Biochemist: Our target is an HTH (helix-turn-helix) domain-containing protein from Bacteroidaceae, and the chain we have may be only one domain of it. The binder is a nanobody.
Target sequence: MNTLVQLHRILELHQLIRSERTGHYTDLAAKLHVSVRTISNYFDELREMGAKIGFDELHTTYYYKNGFDMVYRFEIKVSSTEDNMLREEPTRISDG
Starting binder: QVQLVESGGGSVQAGGSLRLSCAASGNSYGLFIMGWFRQGPGKEREGVASIELASDKTYYTDSVKGRFTISQDNAKNTIYLQMNSLKPEDTAMYFCAGGYAPDRDPFNPKDFKYWGRGTQVTVSS

Folding the sequences together gives this model.
Amino acid sequence: MNTLVQLHRILELHQLIRSERTGHYTDLAAKLHVSVRTISNYFDELREMGAKIGFDELHTTYYYKNGFDMVYRFEIKVSSTEDNMLREEPTRISDG
Amino acid sequence: QVQLVESGGGSVQAGGSLRLSCAASGNSYGLFIMGWFRQGPGKEREGVASIELASDKTYYTDSVKGRFTISQDNAKNTIYLQMNSLKPEDTAMYFCAGGYAPDRDPFNPKDFKYWGRGTQVTVSS
Repeated sequence: MNTLVQLHRILELHQLIRSERTGHYTDLAAKLHVSVRTISNYFDELREMGAKIGFDELHTTYYYKNGFDMVYRFEIKVSSTEDNMLREEPTRISDG
Repeated sequence: QVQLVESGGGSVQAGGSLRLSCAASGNSYGLFIMGWFRQGPGKEREGVASIELASDKTYYTDSVKGRFTISQDNAKNTIYLQMNSLKPEDTAMYFCAGGYAPDRDPFNPKDFKYWGRGTQVTVSS
């Protein structure tokens, strides 16, 4: 199982729940191209991270009961041997 | 919009067995958890067993572990409760219940939206 693919799917599930646009868990399985068992496992992982997940029947969606949000930054850099001779400063986002 | 119909209740002598069934009908394919609750004479309703329909993960209250088995047939939208080694203390009205929420209390009645009318199980000594 490709770990980056699982991470992308969990993050996509998170955004669907946060935006309250999920459907039933069976709809989620179809949307994410995974089994219903995998959706159940993703719910477990989100709950282990502190999410509290309810279901709104009127709007047919899962939602977070506790304002859960995943805040992250992900950056990949590749340097060549020639670039290393010039002692580049790393790019920084946080000067605010 | 979901209807739950229990069957299989009845009277047995202590040590006997019964198998309860609960069929879900209507728009039931979004249910996440189903299970059994029971209420004995003069007692509060308590959880017995539940199952997550997506994963087959099962939960049992301590007093029935090793004696009761919950299972499902997804093709029939039906869950079962096999009750072995029955005791007079198991005498109760047994209710089937279903819900949508994936929260982790498998026996919190508030997590179950739909309820059957119940089936009586009576165990004589």
Which part of the target does the binder face?

Structural biologist: A mixed surface. Helices supply Y25, T26, D27, V36, R37, S40, F43 and R47; strands supply I53, G54, F55 and Y62; loops supply H24, K52, E57 and K65. So there are aromatic patches with charges of both signs around them. Residue numbers simply count along each chain, not by an antibody scheme. Every structure and every verdict here is computed from a modelled interface, not measured, so whether any of these designs really binds is unknown.

Biochemist: Start in CDR3. The binder's Y100 lies against target residues H24, F55 and E57. What consequence does Y100R have for binding?

Structural biologist: Binding is predicted to become weaker, so the starting design remains the baseline. The model gives R100 no reliable placement, so its new contacts can't be read. Arginine could in principle attract E57, but it lacks the aromatic ring that tyrosine sets against F55, and that may be the cost.

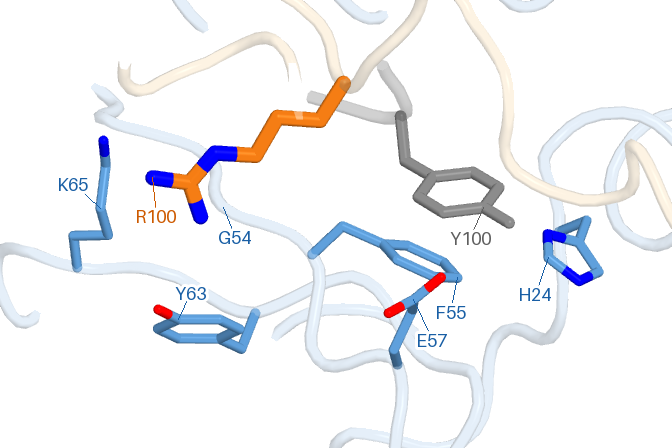
Y100R laid onto the earlier design's pose, with the old side chain gray, the new one orange and target residues H24, G54, F55, E57, Y63 and K65 blue. Here and below, any dashes link polar atoms that lie close in one sampled model; the text goes by what most predictions agree on, which may be fewer bonds.

Biochemist: Same position, opposite charge. Does the binder bind the target better with Y100E?

Structural biologist: No, worse, by prediction, and the baseline stands. E100 has no trustworthy placement either. Glutamate also lacks the ring, and it would bring a negative charge towards the target's own E57, which probably doesn't help.

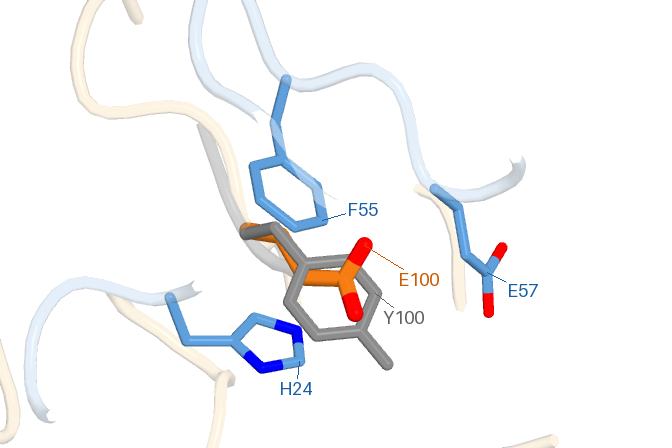
Y100E beside target residues H24, F55 and E57.

Biochemist: Now CDR2, where the binder's small A54 sits against the target's Y25 and V36. Is A54K likely to make the binder stickier toward the target?

Structural biologist: No, likely much less sticky, so A54 stays. The lysine can't be placed with confidence. A plausible reason is that a long, charged side chain is a poor substitute for a small apolar one beside Y25 and V36.

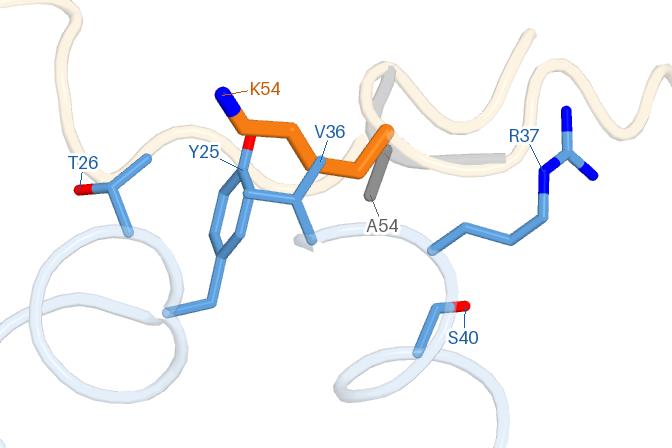
A54K laid onto the earlier design's pose, near target residues Y25, T26, V36, R37 and S40.

Biochemist: Back to position 100, with a smaller, more polar ring. What consequence does Y100H have?

Structural biologist: Essentially none; predicted binding is about the same, and the baseline keeps Y100. H100 still lies against F55 and E57 and gains a hydrogen bond to E57, but it gives up the contact with H24. Perhaps the gain and the loss cancel, with an aromatic ring still facing F55.

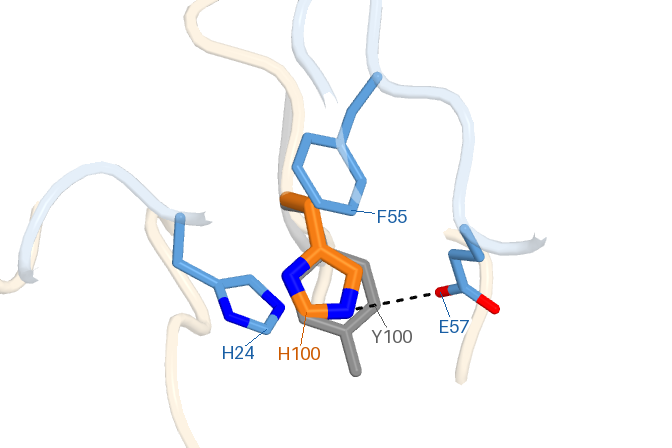
Y100H beside target residues H24, F55 and E57.

Biochemist: In CDR1, the backbone of the binder's L31 hydrogen-bonds to the target's Y25. Does the binder do better with L31G?

Structural biologist: No, far worse in the predictions, so L31 is kept. The glycine mutant has no dependable pose, so the fate of that hydrogen bond is unclear. Glycine makes a backbone more flexible, which may make the bond harder to hold.

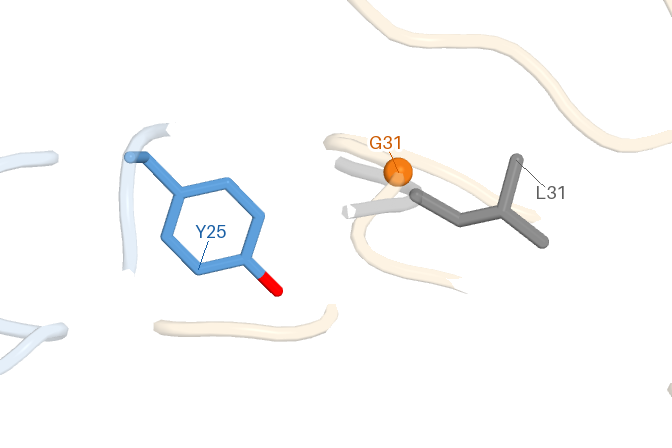
L31G laid onto the earlier design's pose, near target residue Y25.

Biochemist: Next, a double mutant. Y29 in CDR1 only grazes the target's T26, while E52 in CDR2 hydrogen-bonds to S40. Is Y29R together with E52D likely to make the binder stickier?

Structural biologist: Yes, likely stickier, and both mutations enter the baseline. R29 hydrogen-bonds to T26 and forms a salt bridge with D27, while D52 keeps the hydrogen bond to S40. The new charge pairing is an attractive explanation, but the two changes came together, so neither can claim the gain.

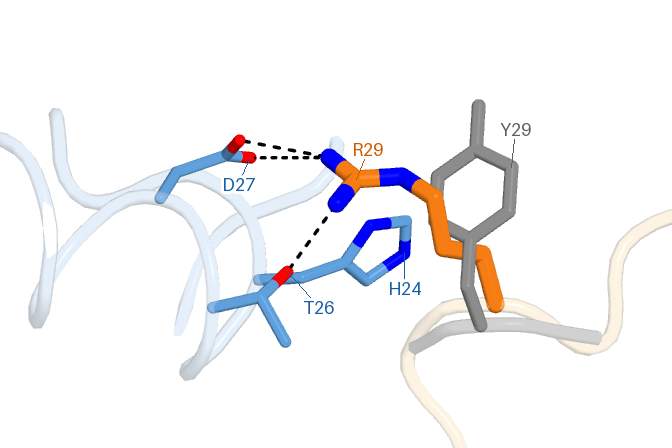
Y29R beside target residues H24, T26 and D27.

Biochemist: With R29 and D52 in place, consider their CDR1 neighbour G30, which has only slight contact with the target's H24, Y25 and Y62. What consequence does G30R have?

Structural biologist: Binding is predicted to weaken, so G30 stays. R30 makes no more than glancing contact with H24, Y25 and T26. Elsewhere, the backbone of Y100 gains a hydrogen bond to Y62, and the binder's R104 no longer sits near the like-charged R47. Neither change looks harmful, so the contacts don't explain the loss.

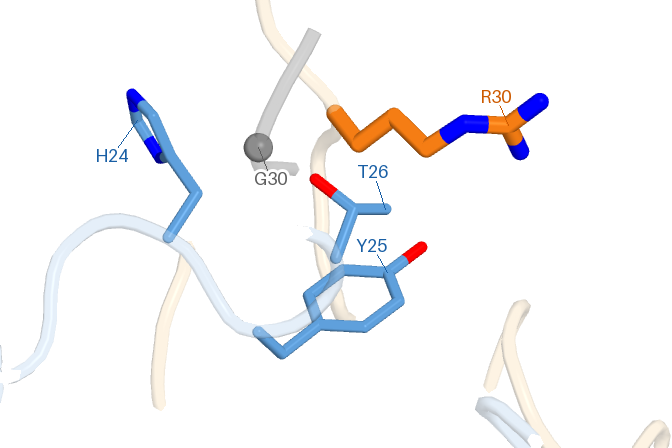
G30R beside target residues H24, Y25 and T26.

Biochemist: And an uncharged side chain there? Does the binder bind better with G30M?

Structural biologist: No, worse again by prediction, and the baseline is unchanged. M30 does rest against Y25, R29 now touches H24, and D103 touches K52. In exchange, Y100 loses its contact with H24. It may be that a side chain at position 30 disturbs its neighbours more than it contributes.

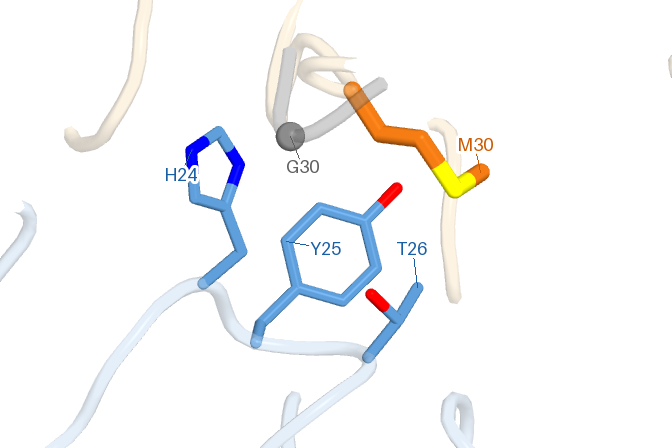
G30M beside target residues H24, Y25 and T26.

Biochemist: Return to L31, this time going larger. Is L31W likely to make the binder stickier?

Structural biologist: No, likely far less sticky, so L31 remains. The backbone hydrogen bond to Y25 survives, and the only listed loss is Y100's contact with H24. That seems too little to account for so large a drop. Tryptophan's bulk may simply fit badly here, but the contacts don't show it.

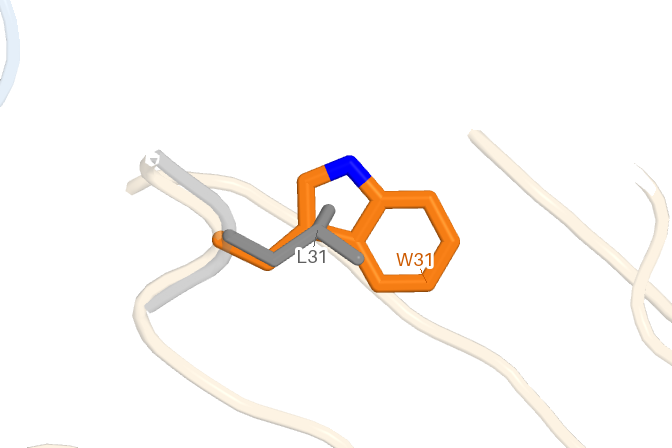
L31W, with no target residue close enough to be drawn.

Biochemist: In CDR3, the binder's P102 nestles among F43, I53 and Y62 of the target, and its backbone hydrogen-bonds to R47. What consequence does P102D have?

Structural biologist: Binding is predicted to become much weaker, and proline stays. D102 gains a salt bridge with K65 and still touches I53, but contact with F43 and Y62 is gone. The backbone bond to R47 passes to A101, and Y100 loses H24. One new charge pair probably can't repay the lost apolar contact.

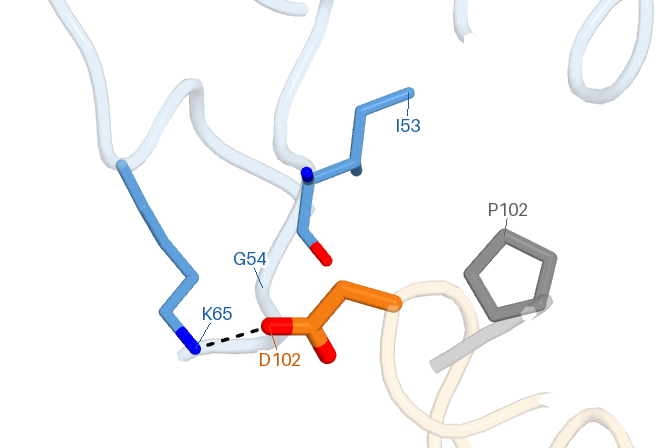
P102D near target residues I53, G54 and K65, with the old binder laid onto the new pose.

Biochemist: In CDR2, the backbone of S55 hydrogen-bonds to the target's R37. Does the binder bind better with S55N?

Structural biologist: No, worse in the predictions, so S55 is retained. That is surprising at first: the backbone bond persists, N55 adds a hydrogen bond to S40, and the binder's D56 gains a salt bridge with R37. However, D103 loses its salt bridge with K65, and that lost charge pair may outweigh the additions.

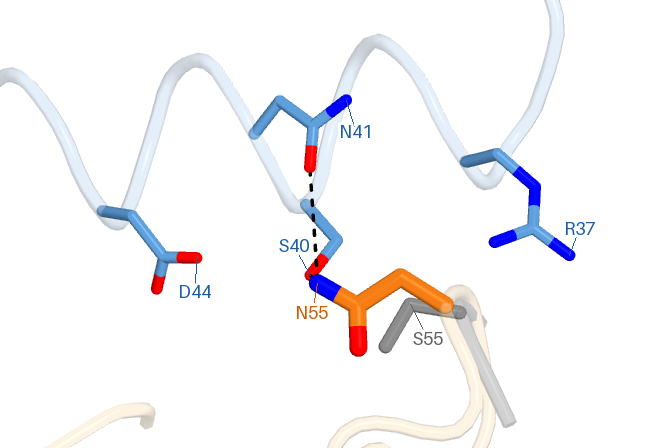
S55N beside target residues R37, S40, N41 and D44.

Biochemist: Position 30 once more, with a branched apolar side chain. Is G30I likely to make the binder stickier?

Structural biologist: No, likely far less sticky, and G30 holds its place. I30 settles against F55 and E57, the residues Y100 uses, and Y100 loses its contact with H24. D103 does gain contact with K52. Crowding around Y100 is a reasonable suspicion.

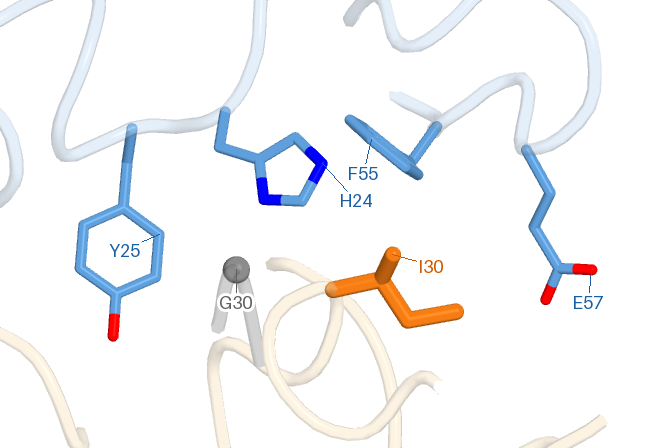
G30I beside target residues H24, Y25, F55 and E57.

Biochemist: Then take Y100 itself and remove only the hydroxyl. What consequence does Y100F have?

Structural biologist: Binding is predicted to become stronger, and F100 joins the baseline. The ring still lies against F55 and E57, though contact with H24 drops out of this model. Tyrosine's hydroxyl had no hydrogen bond to the target here, so a less polar ring may simply suit F55 better.

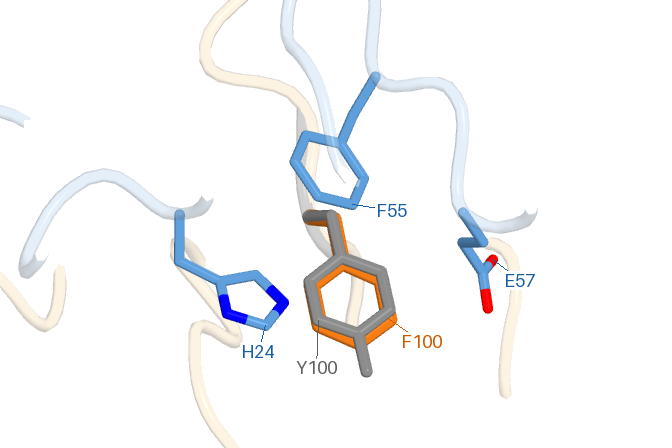
Y100F beside target residues H24, F55 and E57.

Biochemist: Another double mutant, on that new baseline. R29 now bonds with H24 and T26 and has its salt bridge with D27; F100 faces F55 and E57. Does the binder bind better with R29Y plus F100H?

Structural biologist: No, worse by prediction, so R29 and F100 both stay. Y29 keeps contact with H24 and hydrogen-bonds to T26 and D27, but cannot form the salt bridge. H100 still touches F55 and gains a hydrogen bond to E57. Losing a full charge pair may hurt, but the blame can't be divided between the two mutations.

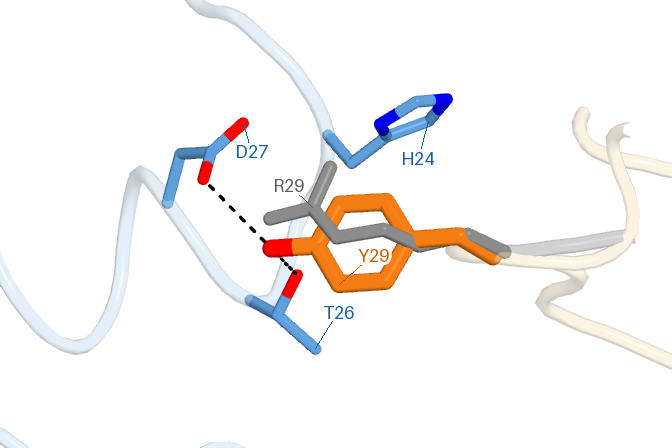
R29Y beside target residues H24, T26 and D27.

Biochemist: A further pair in CDR3: F100T with P102Y. Is that likely to make the binder stickier?

Structural biologist: No, likely less sticky, and the baseline is untouched. T100 reaches only F55. Y102 gains a side-chain hydrogen bond to R47 but leaves F43, I53 and Y62. F32 picks up Y62 and D111 pairs with K65, while R29 loses its backbone bond to H24. Reduced apolar and aromatic contact probably matters, though the two changes can't be separated.

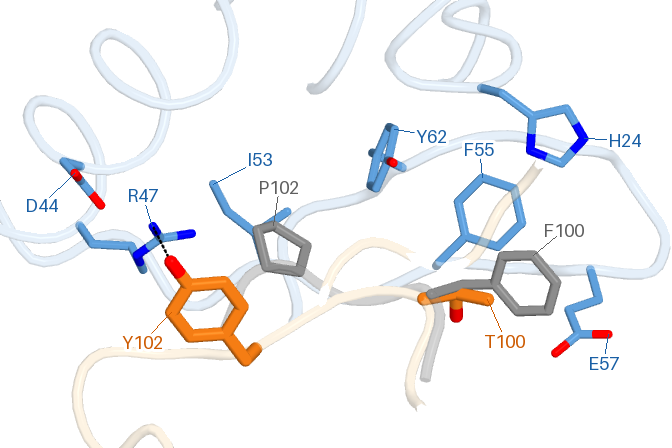
P102Y and F100T near target residues H24, D44, R47, I53, F55, E57 and Y62.

Biochemist: In CDR1, the binder's F32 lies against Y25, S40 and F43. What consequence does F32Y have?

Structural biologist: Binding is predicted to become stronger, and Y32 is carried forward. The ring stays on Y25 and F43, and the side chain now hydrogen-bonds to S40. D52 loses its own bond to S40 in the process. Tyrosine seems to suit a spot that is aromatic on one side and polar on the other.

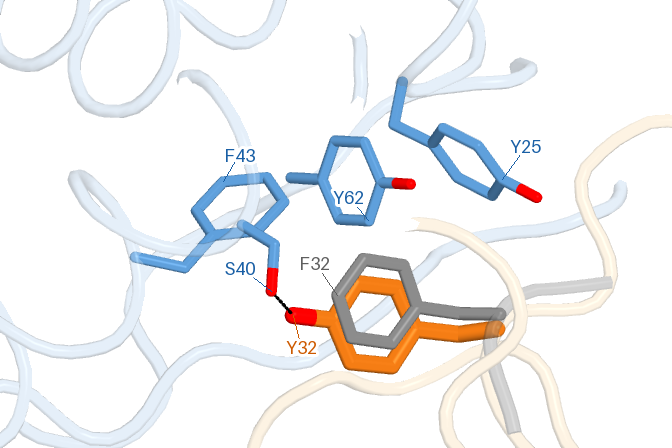
F32Y beside target residues Y25, S40, F43 and Y62.

Biochemist: At the far end of CDR3, Y114 touches the target's E57 and hydrogen-bonds to it. Does the binder bind better with Y114P?

Structural biologist: No, worse in the predictions, so Y114 stays. P114 has no lasting contact with the target, K113 loses its salt bridge with E57, and R29 loses its backbone bond to H24. D56 gains a salt bridge with R37, apparently not enough. Proline has no hydroxyl to offer E57, a likely part of the cost.

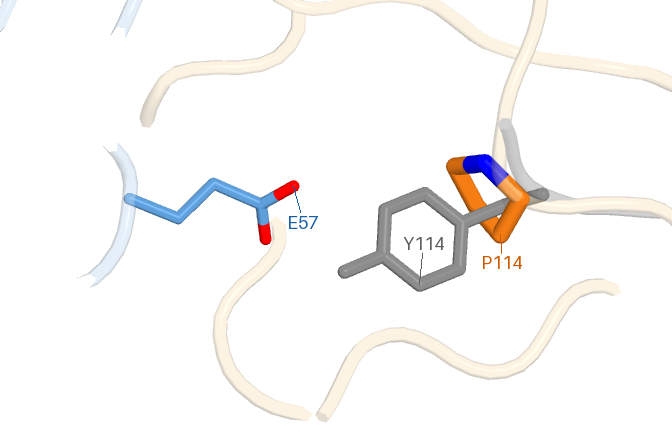
Y114P beside target residue E57.

Biochemist: Position 55 again, now with a long positive side chain. Is S55K likely to make the binder stickier?

Structural biologist: No, likely unchanged, so serine is kept. The backbone bond to R37 remains, and K55 adds a salt bridge with D44. But it also lies against R37, which carries the same charge, so attraction and repulsion may roughly balance.

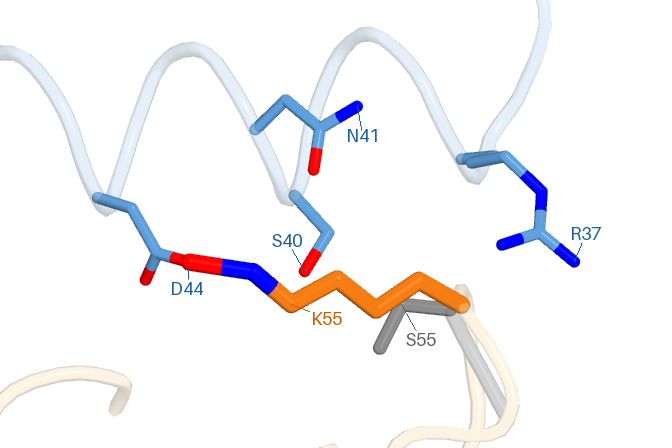
S55K beside target residues R37, S40, N41 and D44.

Biochemist: The binder's A101, in CDR3, rests on the target's G54. What consequence does A101Y have?

Structural biologist: Binding is predicted to become much weaker, and alanine stays. Y101 does find contacts: it touches I53, G54 and K65 and hydrogen-bonds to the backbone of I53. But D103 loses its salt bridge with R47 and its contact with K52 and I53. The larger side chain probably pushes D103 out of place.

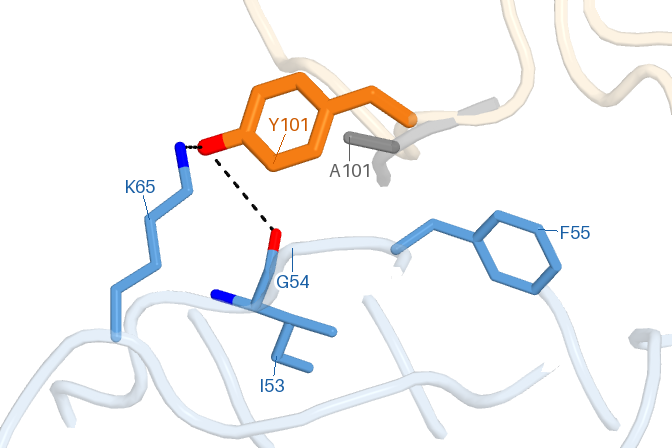
A101Y beside target residues I53, G54, F55 and K65.

Biochemist: Which design stands as the overall best?

Structural biologist: The one carrying Y29R, E52D, Y100F and F32Y, predicted to bind far better than the start.
Best design: QVQLVESGGGSVQAGGSLRLSCAASGNSRGLYIMGWFRQGPGKEREGVASIDLASDKTYYTDSVKGRFTISQDNAKNTIYLQMNSLKPEDTAMYFCAGGFAPDRDPFNPKDFKYWGRGTQVTVSS

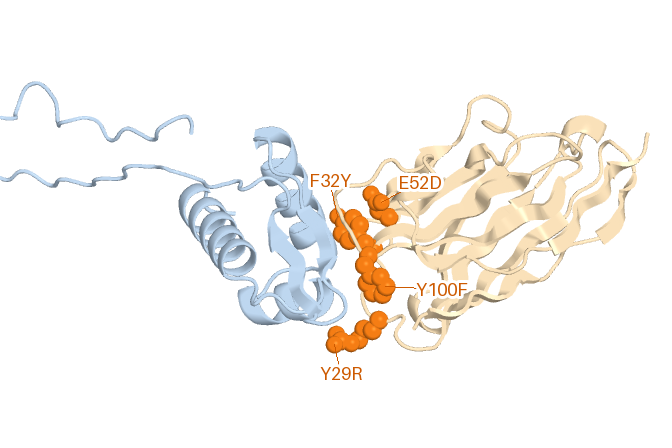
The whole final complex, target pale blue and binder pale orange, with the side chains that differ from the start as orange spheres.

Biochemist: So what does this target want from a binder?

Structural biologist: The predictions favor aromatic rings at two places: phenylalanine at 100, facing F55, and tyrosine at 32, against Y25 and F43 with a hydrogen bond to S40. They favor small residues at 54 and 101, and glycine at 30, where all three replacements lose. Keep L31, since both a smaller and a larger residue fare far worse. Keep P102 for its apolar contact with F43, I53 and Y62; aspartate there does badly alone, while tyrosine was tried only alongside another change.

For charge, D103 pairs with R47 and K65, and K113 with E57, though neither was mutated directly. Y114 is worth keeping for E57. Arginine at 29 looks good beside D27, but it was only ever tested with a second mutation, so hold that lesson loosely, and D52's too. At 55, serine's backbone bond to R37 seems sufficient.

Above all, avoid judging a mutation by the contacts it adds. Several mutants here gain a hydrogen bond or salt bridge and are still predicted to bind worse, often when a neighbour loses its own contact.